Substitutions in a minibinder against an Algoriphagus DUF4174 protein

The target was a DUF4174 domain-containing protein from Algoriphagus.

Target sequence: MNWLIAFVFMSLFQKDCVPEDLLWKHRILIYTGEGDFSAWLSEDLAKDLTTRKLLYFQFREYKLRNSNFKEPIQSVAFLRKLELDPTVKEKWVLIGLDGGIKNSGIGTPTPAAIFRIIDAMPMRQFEIRPGDK

Starting binder sequence: MTKEEKMKLLKRIGEAMKKYAEKQYPGNEKIVSENMDFYAAIGVWLLGQRPGVDVEKIKKMSDDELVKFMEEVKKEYEAAQAQ

All structures and binding effects described here were computed, and none was measured.

1. The first candidate had isoleucine in place of Glu29, a residue on the binder's second helix that lay near the like charge of target Glu83. Predicted binding stayed level, and the starting design remained the incumbent. Ile29 only grazed target Glu83 and Ile101, so the repulsion it removed had probably mattered little.

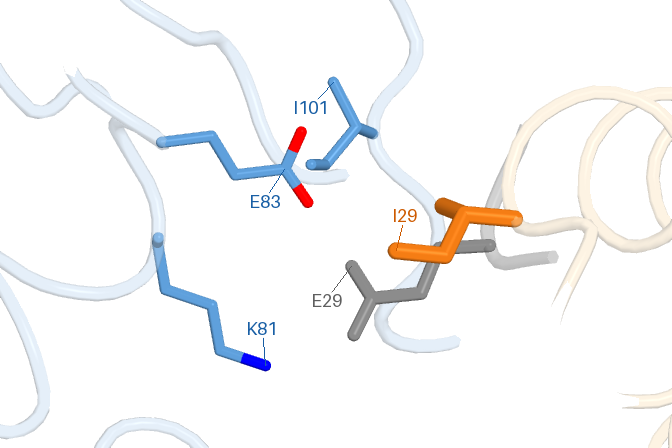
Isoleucine in place of Glu29 near target Glu83 and Ile101, with the old side chain gray, the new one orange and target residues blue. Here and below, any dashes link polar atoms that lie close in one sampled model; only those that persist from model to model count as bonds in the text.

2. This candidate combined tyrosine in place of Lys3, aspartate in place of Lys18 and arginine in place of Met36. On the first helix, Lys3 had hydrogen-bonded to the target backbone at Phe126, Glu127 and Arg129, and Lys18 to the backbone of Asp98; Met36, on the second, had rested against Asp98. The takeaway was that predicted binding deteriorated sharply. No reliable complex emerged. Losing both lysines' hydrogen bonds was a plausible cause, though no substitution could be singled out.

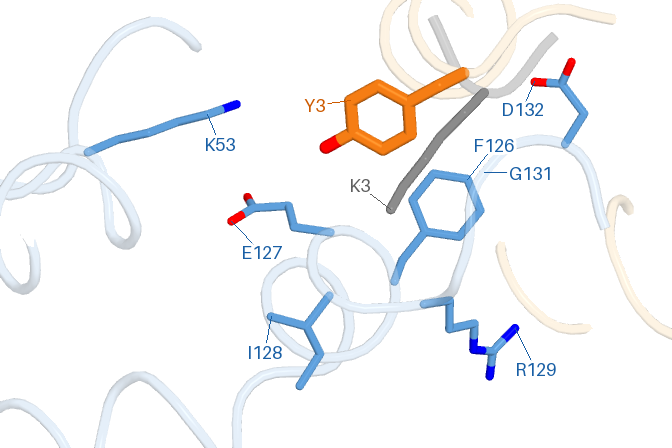
Tyrosine in place of Lys3, overlaid on the incumbent's pose near target Phe126, Glu127 and Arg129.

3. Next came valine in place of Leu10, which lay on the first helix against target Met123 and Phe126. Per the model, this probably impaired recognition of the target severely, and the binder could not be placed with confidence. Valine is shorter and less suited to helices, so it may have failed to cover that hydrophobic patch.

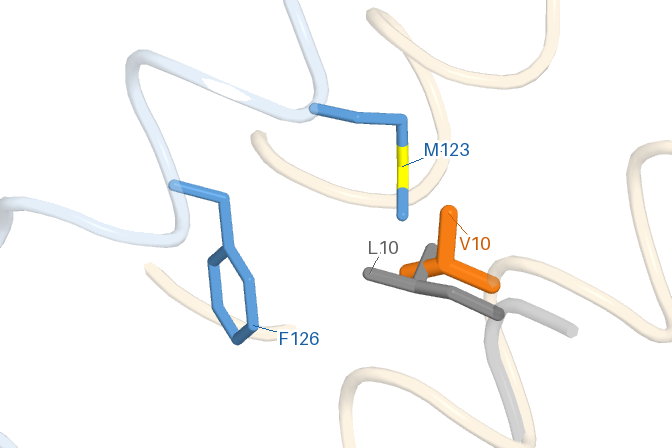
Valine in place of Leu10, with target Met123 and Phe126.

4. The same contact with target Met123 and Phe126 was probed with aspartate in place of Leu10. The predicted binding outlook was strongly negative, again without a dependable pose. Burying a carboxylate against methionine and phenylalanine would be costly, and both results at this position suggested a need for leucine's nonpolar reach.

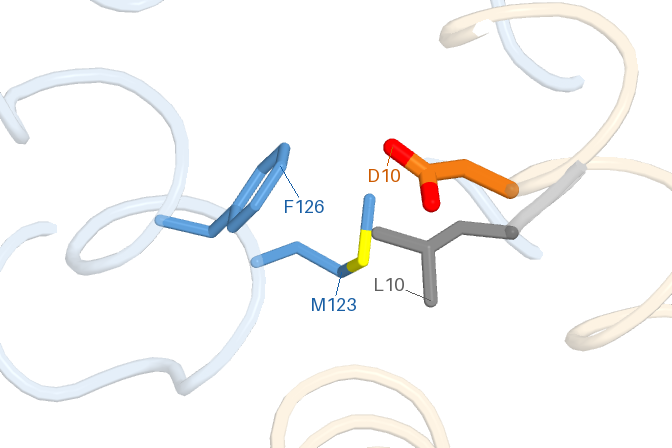
Aspartate in place of Leu10, overlaid on the incumbent's pose beside target Met123 and Phe126.

5. Here the binder had arginine in place of Lys3, the residue bonded to the target backbone at Phe126, Glu127 and Arg129. With arginine introduced, binding was expected to weaken. Arg3 lay against Phe126 and Asp132 and kept the bond to Arg129 but lost the others, while binder Lys6 gained a salt bridge to Asp132. Charge alone seemed insufficient: lysine's compact ammonium group probably fitted the cluster of backbone carbonyls better than a flat guanidinium.

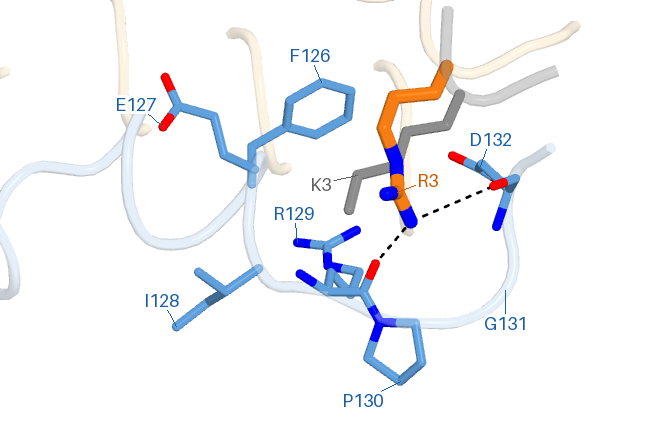
Arginine in place of Lys3, beside the target segment from Phe126 to Asp132.

6. This candidate had asparagine in place of Ser33, which hydrogen-bonded from the second helix to the backbone of target Ile101. All told, the variant was predicted to bind much more strongly, and it became the incumbent. Asn33 kept that bond, added one to target Lys102 and settled against Gly100, while binder Val44 gained contact with Met123. The longer amide, both donor and acceptor, probably reached partners that serine could not.

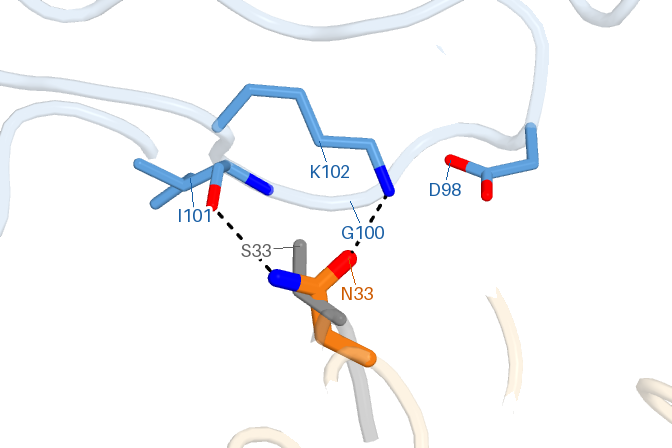
Asparagine in place of Ser33, with target Gly100, Ile101 and Lys102.

7. The Asn33 design then received glutamine in place of Lys3, isoleucine in place of Leu10 and histidine in place of Ala41. In this incumbent, Lys3 bonded to the backbone of target Glu127 and Arg129, Leu10 covered Met123 and Phe126, and Ala41 brushed Pro122. Given these substitutions, predicted binding dropped steeply, leaving no credible arrangement of the chains. Positions 3 and 10 had each been sensitive alone, so either might have been responsible, and histidine could not be excluded.

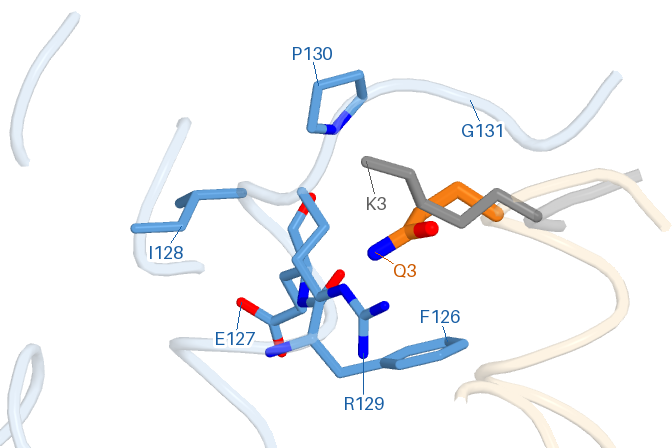
Glutamine in place of Lys3, overlaid on the incumbent's pose near target Glu127 and Arg129.

8. This candidate had glutamate in place of Lys6, lysine in place of Met36 and glycine in place of Ala40. Lys6 had leaned on target Phe126 and paired with Asp132, Met36 had met Asp98, and Ala40 had skimmed Pro122 and Met123. The upshot was a large deterioration in predicted binding, with the pose unresolved. Glu6 would turn a salt bridge into a repulsion and glycine could loosen the second helix, but their effects were not separated from that of Lys36.

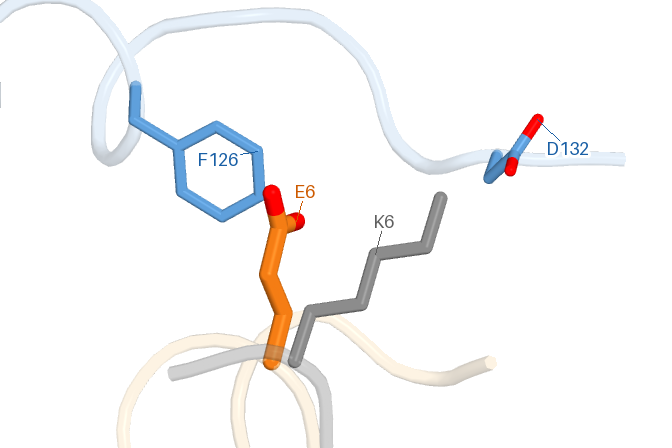
Glutamate in place of Lys6, overlaid on the incumbent's pose with target Phe126 and Asp132.

9. Arginine in place of Leu10 came with lysine in place of Glu15 and tyrosine in place of Ala40. Leu10 had covered target Met123 and Phe126, whereas Glu15 had only approached Trp24 and Ala40 had sat at the edge of Pro122 and Met123. According to the model, recognition was probably badly impaired, and no trustworthy complex formed. A charge on the hydrophobic patch was a likely contributor, as with aspartate, though Tyr40 might also have crowded it.

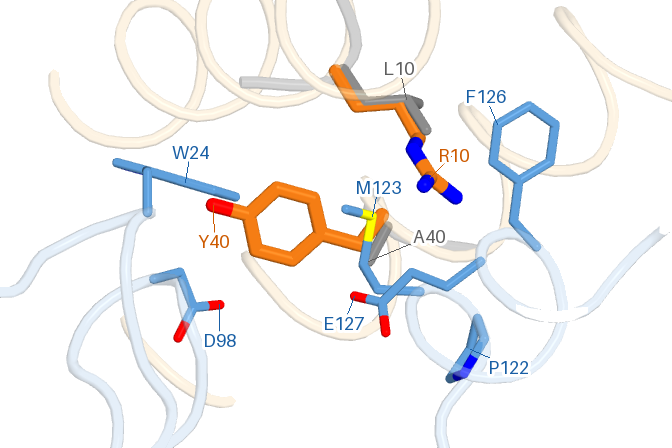
Tyrosine in place of Ala40 and arginine in place of Leu10, overlaid on the incumbent's pose near target Pro122, Met123 and Phe126.

10. A single substitution put serine in place of Ala40, which lightly touched target Pro122 and Met123. The predicted outlook for binding was neutral, and the incumbent stayed. Ser40 made the same marginal contacts, suggesting room for a small hydroxyl but no partner for it.

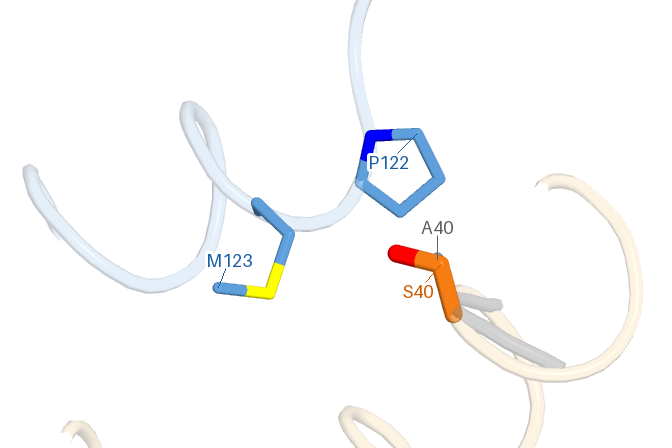
Serine in place of Ala40, with target Pro122 and Met123.

11. This candidate carried leucine in place of Met1, asparagine in place of Lys11 and asparagine in place of Asp37. Met1 had hardly met target Asp132, Lys11 had lain against Trp24, and Asp37 had formed a salt bridge with Lys102 despite the nearby like charge of Asp98. Once these were introduced, binding was expected to weaken greatly, and the docking became uncertain. Less cover for Trp24 and loss of the salt bridge were both possible reasons, neither tested alone.

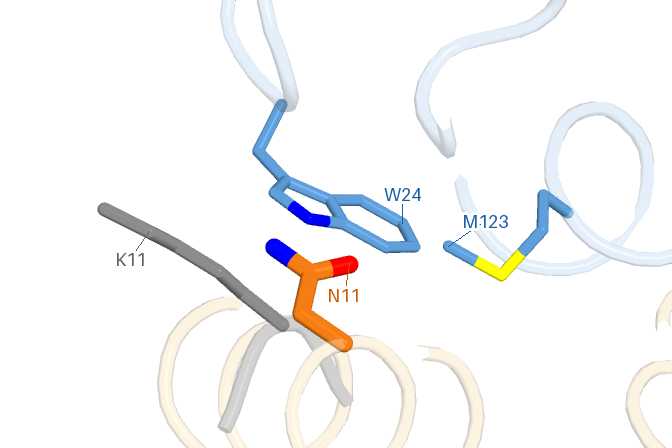
Asparagine in place of Lys11, with target Trp24 and Met123.

12. Next were arginine in place of Lys18, serine in place of Ala40 and lysine in place of Gln49. Lys18 had bonded to the backbone of target Asp98, Ala40 had brushed Pro122 and Met123, and Gln49 had grazed Arg129. Altogether, the variant was predicted to bind much more weakly. Arg18 kept its backbone bond and Lys49 made no lasting contact, but binder Asn33 lost its hydrogen bonds to Ile101 and Lys102. Since Ser40 alone had been neutral, the other substitutions, or the combination, may have shifted the binder off that site.

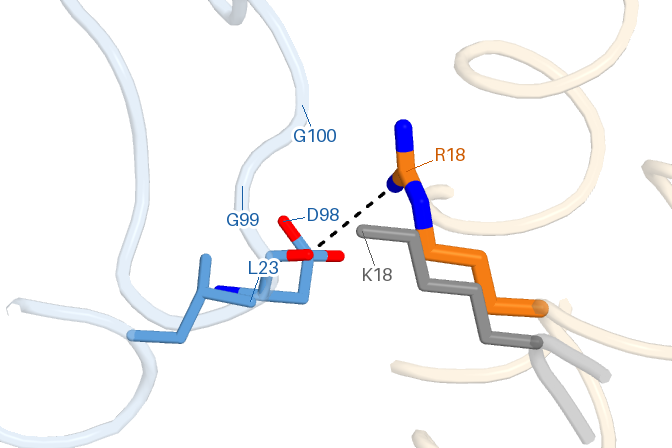
Arginine in place of Lys18, with target Leu23, Asp98, Gly99 and Gly100.

13. At the binder's N terminus, tyrosine stood in place of Met1, which had only fleeting contact with target Asp132. Given tyrosine, predicted binding dropped. Tyr1 touched Asp132 just as lightly, so the contacts did not explain the loss.

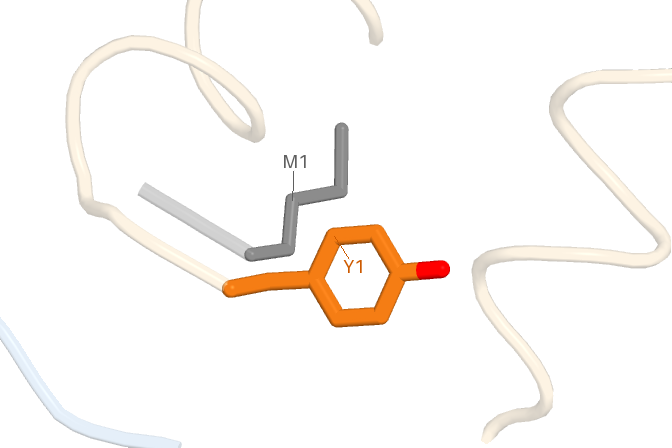
Tyrosine in place of Met1, with no target residue near enough to be drawn.

14. This candidate had tyrosine in place of Lys18, the hydrogen-bond donor to the backbone of target Asp98. The takeaway was that computed binding deteriorated markedly, with no well-defined pose. A rigid, neutral ring probably could not reproduce the way a flexible lysine reached that backbone beside an acidic side chain.

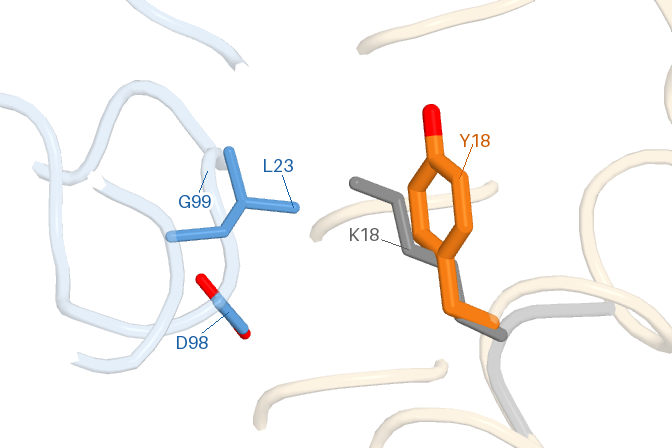
Tyrosine in place of Lys18, with target Leu23, Asp98 and Gly99.

15. Tyrosine in place of Lys11 came with valine in place of Ile42 and proline in place of Asp63. Lys11 had rested on target Trp24; Ile42 on the second helix and Asp63 on the fourth had no persistent target contacts. Per the model, the set probably enhanced recognition greatly, and this candidate became the incumbent. Tyr11 lay against both Trp24 and Met123. Binder Glu15 gained a hydrogen bond to Trp24 and Met36 closed against it, while Met7 lost contact with Met123. An aromatic ring bridging these nonpolar target residues was an attractive explanation, but Val42 and Pro63, though still out of contact, might have helped through the fold.

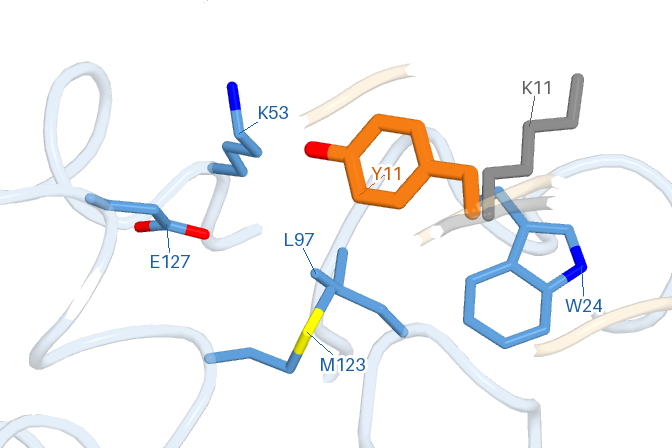
Tyrosine in place of Lys11, with target Trp24, Leu97 and Met123.

16. That design received methionine in place of Asn33, tyrosine in place of Asp37 and arginine in place of Ala41. Asn33 had bonded to target Ile101 and Lys102, Asp37 had paired with Lys102, and Ala41 had skirted Pro122. The predicted binding outlook was decidedly negative, and no convincing complex was found. Stripping away the polar partners of Lys102 may have been the cause, although the added bulk at all three positions could also have contributed.

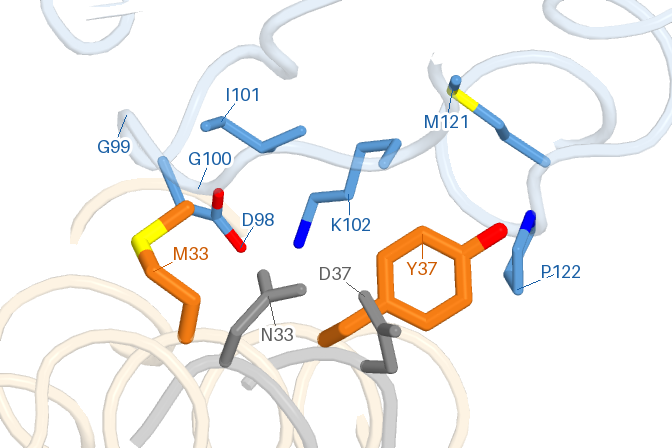
Tyrosine in place of Asp37 and methionine in place of Asn33, overlaid on the incumbent's pose near target Asp98, Ile101 and Lys102.

The best design overall was candidate 15, carrying Tyr11, Asn33, Val42 and Pro63. Its interface was modelled with confidence, and it was predicted to bind far better than the starting design.

Final binder sequence: MTKEEKMKLLYRIGEAMKKYAEKQYPGNEKIVNENMDFYAAVGVWLLGQRPGVDVEKIKKMSPDELVKFMEEVKKEYEAAQAQ

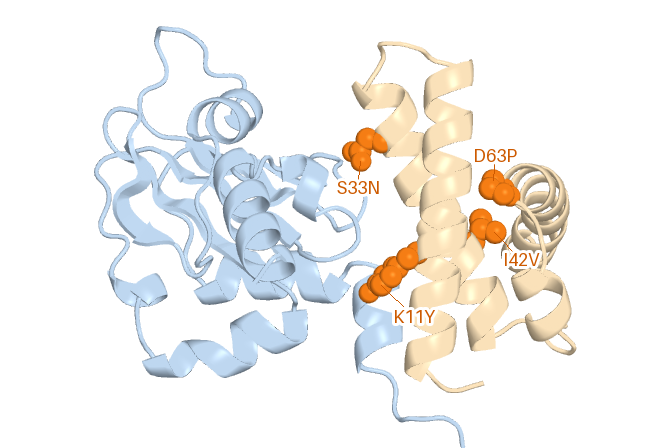
The final complex, with the target pale blue, the binder pale orange and the side chains that differ from the start as orange spheres.

For this target, the predictions favored a nonpolar center held between polar anchors. Binder Met7, Leu10 and Val44 covered the target helix bearing Pro122, Met123 and Phe126, and Tyr11 and Met36 extended that cover to Trp24, where Glu15 added a hydrogen bond. Leucine was preferred at position 10, and an aromatic ring at 11 looked favorable, although it was never tested alone.

Among the anchors, the predictions favored lysine at binder position 3 for the target backbone around Glu127 and Arg129, and lysine at 18 for the backbone of Asp98. Asparagine at 33, bonding to Ile101 and Lys102, was the only substitution that improved predicted binding by itself. The salt bridges from binder Lys6 to Asp132 and from binder Asp37 to Lys102 seemed worth keeping, on the weaker evidence of combined substitutions. Isoleucine at 29 and serine at 40 were tolerated without benefit. The predictions argued against shortening or charging position 10, replacing Lys3 or Lys18 even with arginine (tried at 18 only in combination), and putting tyrosine at the N terminus.